# Mutating a nanobody against a Mur ligase C-terminal domain-containing protein

The target is a bacterial Mur ligase C-terminal domain-containing protein.

Target sequence: MSFVYQLVKEFKIKDYLFTKSVNSFKGLEHRHEIFYIKKNISFINDSKGTSFEATKNALFSNKNIYWILGGYPKKDDFFSIKNFKKNIIKAYVIGKNTSFFEKQISNKIPYIVSGDLNKAIKDIYNDIKLTKNIKATILLSPAAASYDQFKNFEERGKYFKSLIKKNKKIFYV

Starting nanobody, numbered sequentially along its chain: QVQLQESGGGLVQAGGSLRLSCAASGNTFSFDAIGWYRQAPGKEREFVAAILKGGDTNYADSVKGRFTISRDNAKNTVYLQMNSLKPEDTAVYYCASVASSYWGQGTQVTVSS

Predicted complex (target, then binder):
């Protein structure tokens, strides 16, 4: 897994096409799906990440992460975030249960409550431009079920991808 | 909230050097991702350099090879070492923090010929 991922990242434009081909497997959509790469920014749809345990690999495997999280929390979930803090630049909390997610990350990583995916993407844009051209990852890996704002995680993932495609001009870094 | 302070600006002759500092008090996350920008009179604010807590850096082409950005985690300070300064480098220099989405007050750099 790590070797295949690193190989894909070495081919910039070809990385997008190669990753899109790999992610065409039905089981890979919404699971660590790299669906767009613009210059030095990778966009990852991990909407299937419905608990912290399910999101850990995405947080471990990527650098300079702008992390979108939140939704309907898994009962008794605990964010063992200490070992992933160095990979996370800032967290963007969405959904209707923000206090649960804020409690998990407060005083551990910087964050803002964006509320929904559209606002989170705009907030990320305003932040990421401050460190222009550095390699970065925009990651939807919610550590939450989607039922507070969406029918299912597939709808959440598809909406995220559609928002990025609609707004790809604003990510000219 | 977050308080960013730039320092180290001043008047210097062309070919000289200055070191700018960006320090924050309070929130230690303020230094996780720092960008330096500059604005000359009558011009738009332009990117100079950036550093992330993992050590990744980037530079504008106009300063690459002359400027070096670094961080001192013990002091919660980011430095911009500016060597071989040119009159074209005259500007107000700002640091900005991703964590707070906030800009510092700026420090003037003036390079005389």
């Amino acid at each position: 897994m790590s070797f295949v991922y690193q190989l894909v990242k070495e081919f910039k434009i070809k990385d997008y096409l190669f990753t899109k081909s790999v992610n065409s497997f039905k089981g890979l959509e919404h699971r660590h799906e790299i669906f767009y790469i613009k210059k030095n920014i990778s966009f990852i749809n991990d909407s299937k990440g419905t608990s912290f345990e399910a999101t850990k690999n995405a947080l471990f495997s990527n650098k300079n992460i702008y992390w979108i999280l939140g939704g309907y929390p898994k009962k008794d979930d605990f964010f063992s975030i200490k070992n992933f803090k160095k990979n996370i630049i800032k967290a963007y909390v969405i959904g209707k249960n923000t206090s649960f997610f804020e409690k998990q990350i407060s005083n551990k990583i910087p964050y803002i409550v964006s509320g929904d995916l559209n606002k989170a993407i705009k907030d990320i844009y305003n932040d990421i431009k401050l460190t222009k051209n550095i390699k970065a990852t925009i990651l939807l890996s919610p550590a939450a079920a989607s039922y507070d704002q969406f029918k299912n995680f597939e709808e959440r993932g598809k909406y995220f991808k559609s928002l990025i495609k609609k707004n790809k001009k604003i990510f000219y870094v | 909230q977050v308080q960013l302070q730039e320092s180290g600006g001043g008047l210097v002759q062309a070919g000289g050097s200055l070191r700018l500092s960006c320090a924050a008090s309070g929130n230690t996350f303020s230094f996780d991702a720092i960008g330096w920008y500059r604005q000359a009179p009558g011009k738009e604010r332009e990117f100079v350099a950036a550093i992330l807590k993992g050590g990744d850096t980037n530079y504008a082409d106009s300063v690459k090879g002359r400027f070096t950005i670094s961080r001192d985690n013990a002091k919660n300070t980011v430095y911009l070492q500016m060597n071989s300064l040119k009159p074209e480098d005259t500007a107000v220099y700002y640091c900005a923090s991703v964590a707070s989405s906030y800009w510092g007050q700026g420090t003037q750099v003036t390079v005389s010929s």

Every structure and binding outcome here is computed, and none is measured.

## N58S

Problem: What does N58S, in the nanobody's CDR2, do to predicted affinity?

Solution: It raises it, and this candidate becomes the reference, the design that receives the next mutations. Serine keeps asparagine's hydrogen bond to the target's K132 backbone and its contact with I134, and also meets N133. The shorter side chain may let this target loop settle closer.

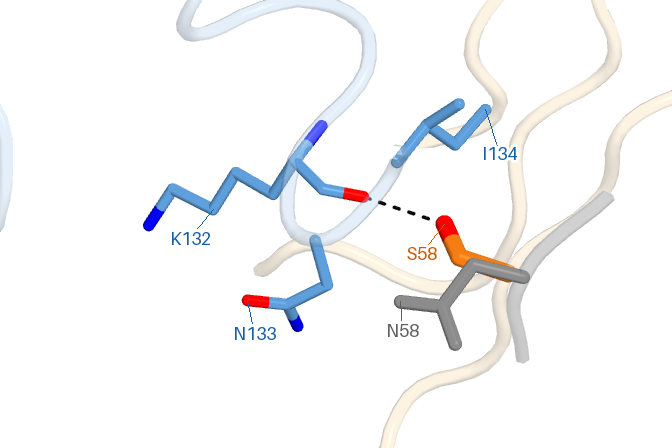
N58S beside target K132, N133 and I134, with the old side chain gray, the new one orange and the target residues blue. These views use one predicted model apiece and draw its polar contacts as dashes; the text counts only contacts that most of the models share.

## G35I+K53G+V98W

Problem: Is there any binding penalty from G35I+K53G+V98W, one mutation in each CDR?

Solution: Yes, a large predicted penalty, so the reference stays. Beforehand, K53 hydrogen-bonds to the backbone of target K85 and I88, V98 lies against target K90, D127 and L130, and G35 grazes target L130 and T131. The candidate cannot be placed reliably. Lost bonds and crowding are both plausible causes.

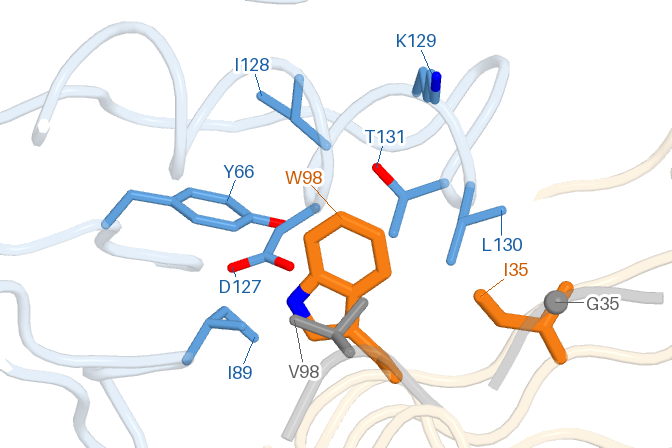
V98W and G35I with target Y66, I89 and D127 through T131.

## G54L+S58G

Problem: What is the expected effect of the CDR2 pair G54L+S58G?

Solution: It is expected to enhance binding, and both mutations enter the reference. L54 reaches target K86, where glycine has no lasting contact. G58 only skims target K132 through I134 and gives up serine's hydrogen bond, but the backbone of binder Y59 gains one to target N133. This candidate alone cannot separate the two contributions.

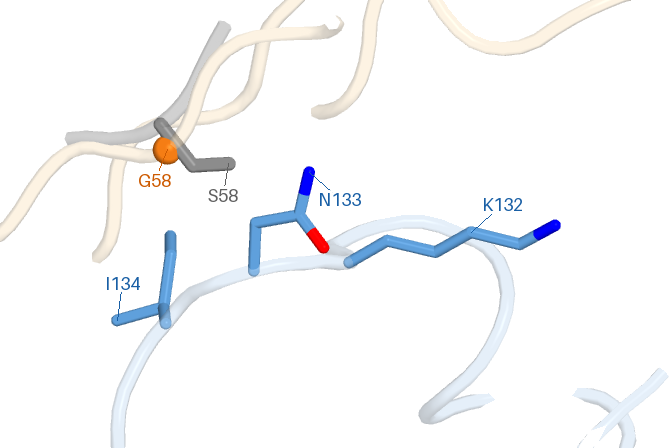
S58G beside target K132, N133 and I134.

## T28P+F31L+S100I

Problem: What happens to affinity with T28P+F31L+S100I, in CDR1 and CDR3?

Solution: Predicted affinity rises, and all three are carried forward. None of these positions holds a steady contact with the target before or after, so the contacts do not explain the gain. An effect on loop shape is possible.

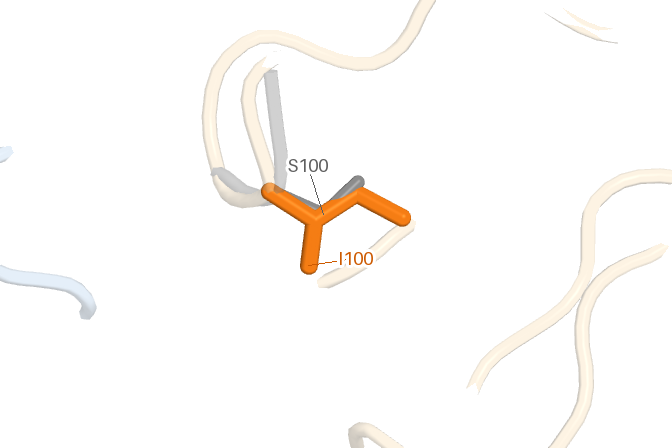
S100I, with no target residue near enough to draw.

## L52Y

Problem: Does L52Y, in CDR2, cost any binding?

Solution: No cost is predicted, and no bonus either, so the reference keeps leucine. Both side chains rest against target N64, I89, T131 and I134. Tyrosine adds packing with target Y66 and hydrogen bonds to Y66 and T131. Other binder residues gain contacts too, although V98 loses its packing with target K90. The new bonds may simply repay the cost of burying a hydroxyl.

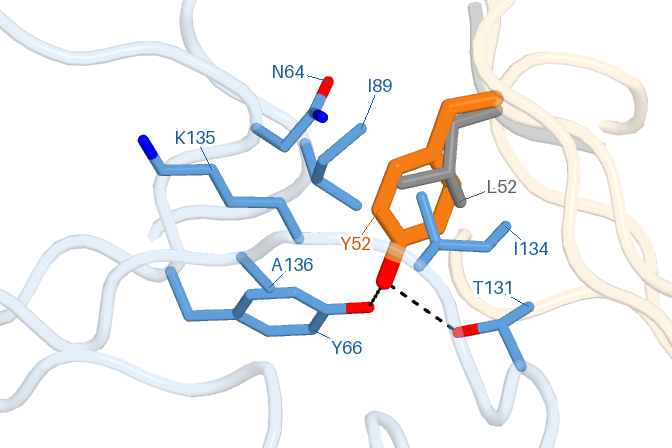
L52Y among target N64, Y66, I89, T131 and I134.

## I34V+D56N

Problem: How is binding expected to respond to I34V+D56N, in CDR1 and CDR2?

Solution: It is expected to diminish, and the pair is dropped. D56 forms a salt bridge with target K63 and a hydrogen bond with N64. Neutral asparagine loses both and leans on target I134 instead. Position 34 brushes target T131 either way, so the lost charge is the likelier cause, though it is not isolated.

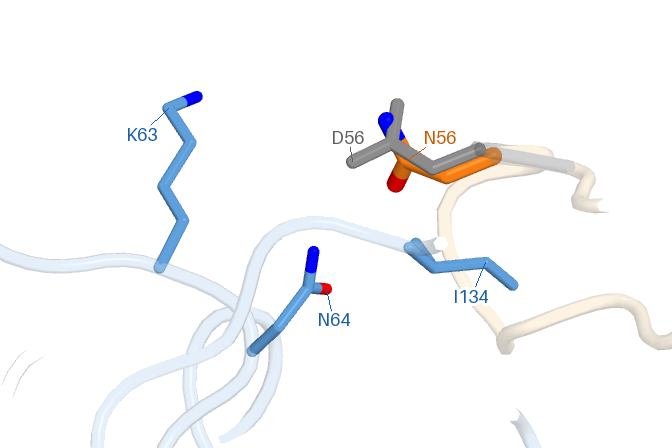
D56N with target K63, N64 and I134.

## S97K

Problem: What does S97K, in CDR3, do to affinity?

Solution: It lowers predicted affinity sharply, so serine stays. S97 only grazes target L130, and lysine finds no stable partner. Elsewhere, binder Y37 moves its hydrogen bond from the backbone of target K129 to that of L130, and binder L52 loses target T131. A long, positive side chain may be hard to accommodate near this lysine-rich surface.

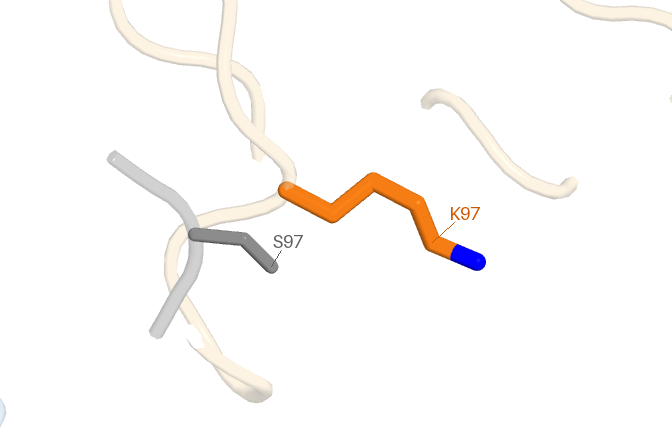
S97K, with no target residue within drawing distance.

## F29I+G58Y+S101W

Problem: Is there a penalty for F29I+G58Y+S101W, spread across the three CDRs?

Solution: Yes, a heavy one is predicted, and the reference stands. In the reference, F29 covers target N107 through P110, G58 lies by the target's K132 loop, and S101 hydrogen-bonds to target K90 and D127. No dependable binding arrangement emerges for the candidate. The two new aromatic side chains may not fit, but no single mutation can be blamed.

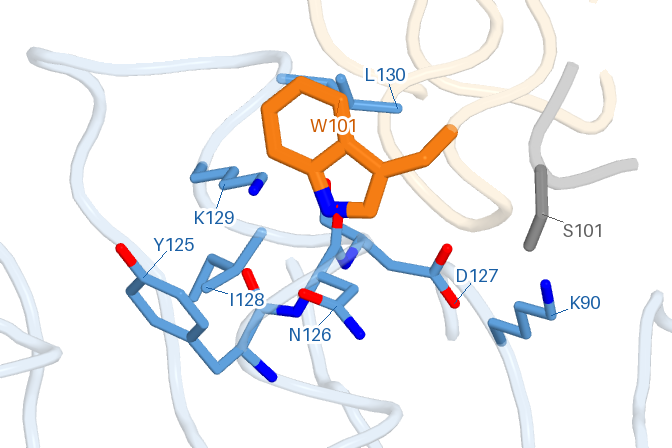
S101W laid onto the earlier design's pose, with target K90 and Y125 through L130.

## K53A+G58Q

Problem: In brief, what should be expected from K53A+G58Q in CDR2?

Solution: Binding is expected to diminish greatly, and neither mutation is kept. Alanine loses lysine's hydrogen bonds to the backbone of target K85 and I88, along with its packing against K86 and I89. Q58 touches target I134, but the bond from binder Y59 to target N133 disappears. Either loss could matter.

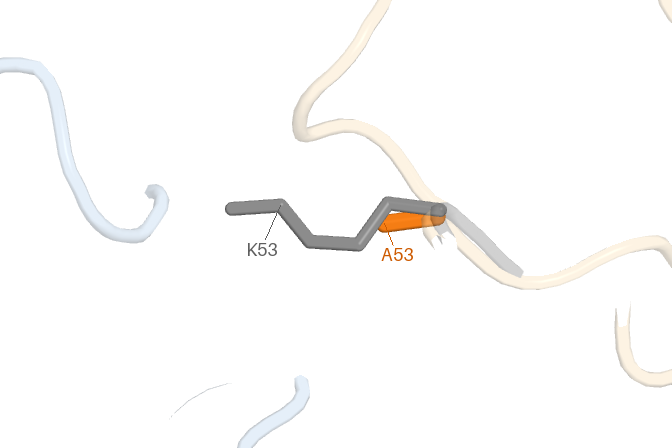
K53A, with the old binder laid onto the new pose and no target residue close enough to draw.

## F29R+I34K

Problem: How does the CDR1 pair F29R+I34K affect affinity?

Solution: Predicted affinity falls steeply, leaving the reference in place. The F29 ring lies along target N107, K108, I109 and P110, whereas arginine scarcely reaches P110. K34, like isoleucine, has only a glancing contact with target T131. Lost aromatic packing may combine with the cost of a charge at position 34, which usually faces a nanobody's core.

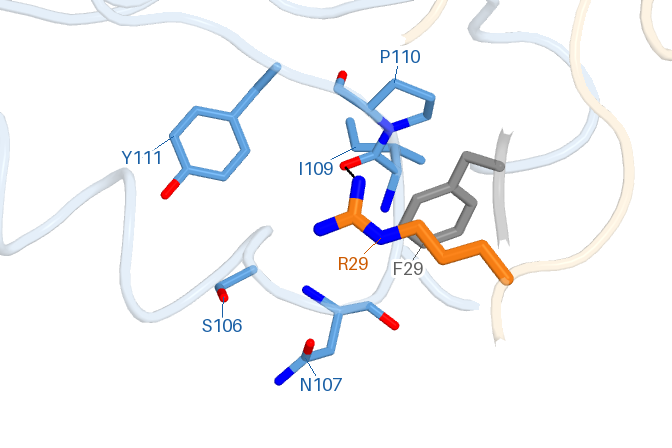
F29R, with the old binder laid onto the new pose, near target N107, I109 and P110.

## A33S+L52M

Problem: Is any binding lost with A33S+L52M, in CDR1 and CDR2?

Solution: None is predicted to be lost or gained, and the reference is unchanged. Methionine covers the same target residues as leucine: N64, I89, T131 and I134. Position 33 stays at the fringe of target I89 and T131, while binder V98 loses its packing with target K90. One sizeable hydrophobic side chain apparently substitutes for another at 52.

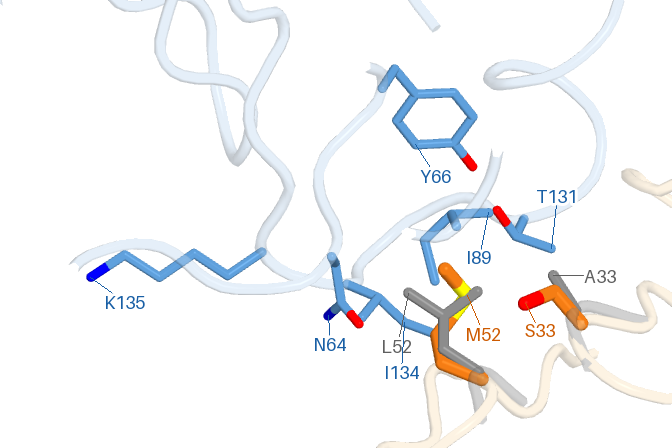
L52M and A33S with target N64, Y66, I89, T131 and I134.

## L54G

Problem: What is the expected effect of L54G, which restores a starting CDR2 residue?

Solution: Essentially no effect is expected, and the reference retains L54. Glycine gives up the contact with target K86, which therefore seems to add little. This suggests that S58G supplies the gain in G54L+S58G.

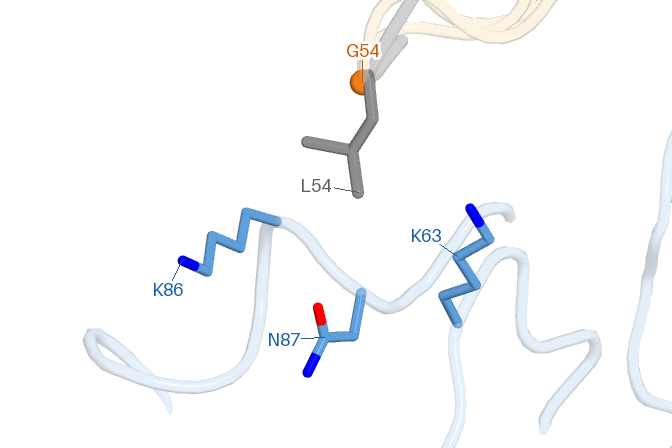
L54G near target K63, K86 and N87.

## A33M+I34L

Problem: What does A33M+I34L, in CDR1, do to affinity?

Solution: It greatly lowers predicted affinity and is discarded. M33 presses on target T131, which alanine only brushes, and L34 loses isoleucine's faint contact there. The nanobody shifts: its A50 leaves target T131 and its D61 bonds to target N133. Extra bulk at 33 may displace the binder, though I34L could contribute.

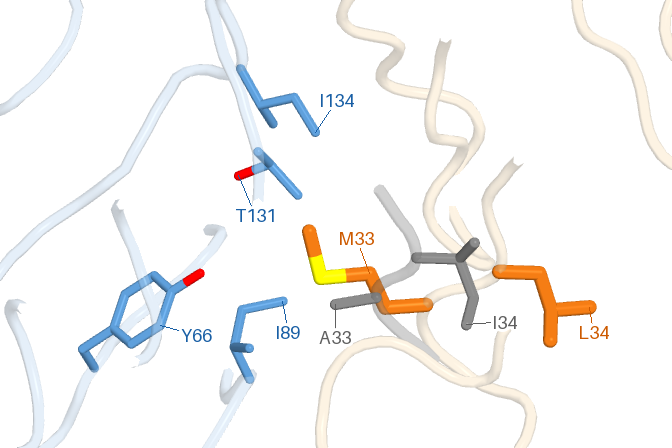
A33M and I34L with target Y66, I89, T131 and I134.

## D32Y+G35L

Problem: Does the CDR1 pair D32Y+G35L carry a binding penalty?

Solution: Yes, the predicted penalty is large, so the reference holds. D32 sits at the edge of target P110, and G35 at the edge of target L130 and T131. The candidate's placement is too uncertain to read contacts from. Both candidates that enlarge G35 share this result, suggesting limited room there, but neither changes it alone.

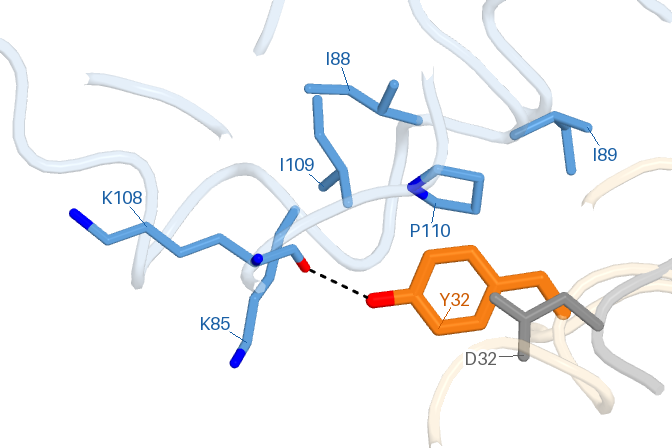
D32Y near target K85, I88, I89 and K108 through P110.

## K53P

Problem: How is K53P, in CDR2, expected to affect binding?

Solution: It is expected to diminish binding severely, and lysine stays. Proline keeps a contact with target I89 but cannot donate lysine's hydrogen bonds to the backbone of target K85 and I88. Binder F29 also loses target N107, K108 and I109. The missing bonds probably matter, and proline's rigid ring may distort the loop as well.

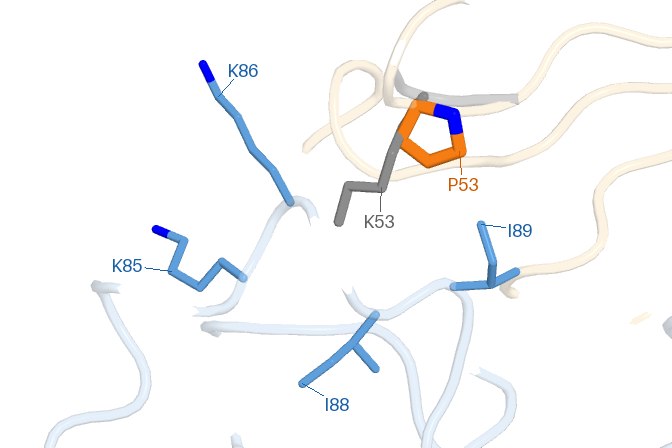
K53P with target K85, K86, I88 and I89.

## L52S+D56T

Problem: What becomes of affinity with L52S+D56T in CDR2?

Solution: Computed affinity drops far below that of the reference, which is retained. Serine loses leucine's packing with target N64, I89, T131 and I134, and threonine loses aspartate's bonds to target K63 and N64. Neither finds a steady new partner, and the nanobody moves, plausibly because two neighboring supports go at once.

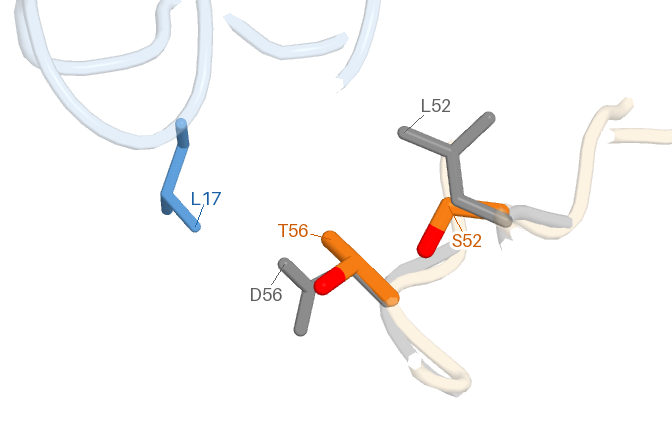
L52S and D56T, with the old binder laid onto the new pose and target L17 drawn.

## I34M+S101G

Problem: Is there any penalty from I34M+S101G, in CDR1 and CDR3?

Solution: Neither a penalty nor a bonus is predicted, so the reference remains. Glycine loses serine's hydrogen bonds to target K90 and D127, and M34 loses a marginal contact with target T131. Around target L130, binder Y37 and F47 gain contacts while A96 loses one. The S101 bonds appear dispensable, or these adjustments compensate for them.

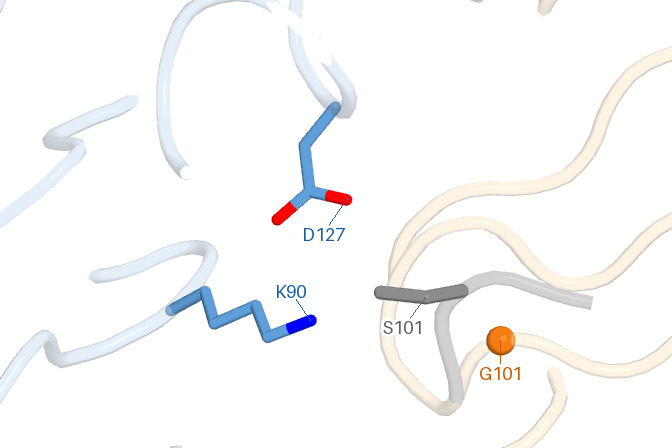
S101G with target K90 and D127.

## T28P+F31L+G54L+N58G+S100I

The best design overall carries these five mutations, with position 58 reaching glycine by way of serine. It is predicted to bind far better than the starting nanobody, and its interface is modelled with confidence.

Final sequence: QVQLQESGGGLVQAGGSLRLSCAASGNPFSLDAIGWYRQAPGKEREFVAAILKLGDTGYADSVKGRFTISRDNAKNTVYLQMNSLKPEDTAVYYCASVAISYWGQGTQVTVSS

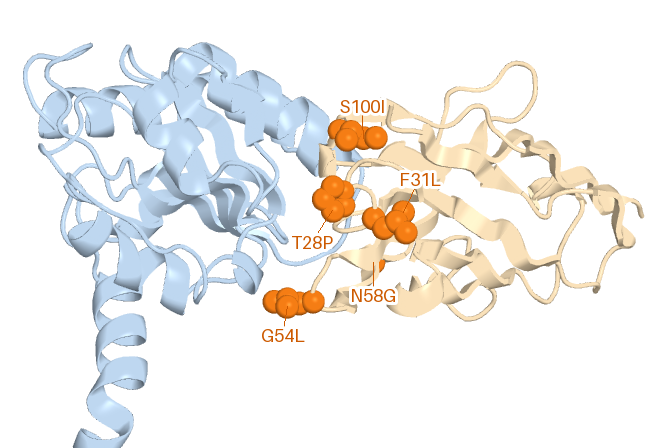
The whole final complex, with the target pale blue, the binder pale orange and the side chains that differ from the start as orange spheres.

## What this target wants from a binder

The predictions favor a CDR2 that combines packing with well-placed charges. Position 52 suits a sizeable, largely hydrophobic side chain against target I89, T131 and I134, with leucine, methionine and tyrosine faring alike. Lysine at 53 bonds to the backbone of target K85 and I88, and aspartate at 56 pairs with target K63. A small residue is favored at 58, where glycine appears to let the binder's Y59 backbone reach target N133.

Outside CDR2, the favored designs keep aromatic F29 along target N107 through P110, and V98 and A99 with their backbone bonds to target K90. Framework residues Y37, F47 and W103 meet the target stretch from K129 to N133, though no candidate varies them. P28, L31 and I100 help as a group without steady contacts, while the contacts of L54 and S101 seem less important.

The predictions disfavor proline at 53 and lysine at 97. On the weaker evidence of combined mutations, they also disfavor bulk at 33, 35 and 58, trimming L52 or K53, neutralizing D56, and replacing the F29 ring. Added contacts alone do not ensure better predicted binding.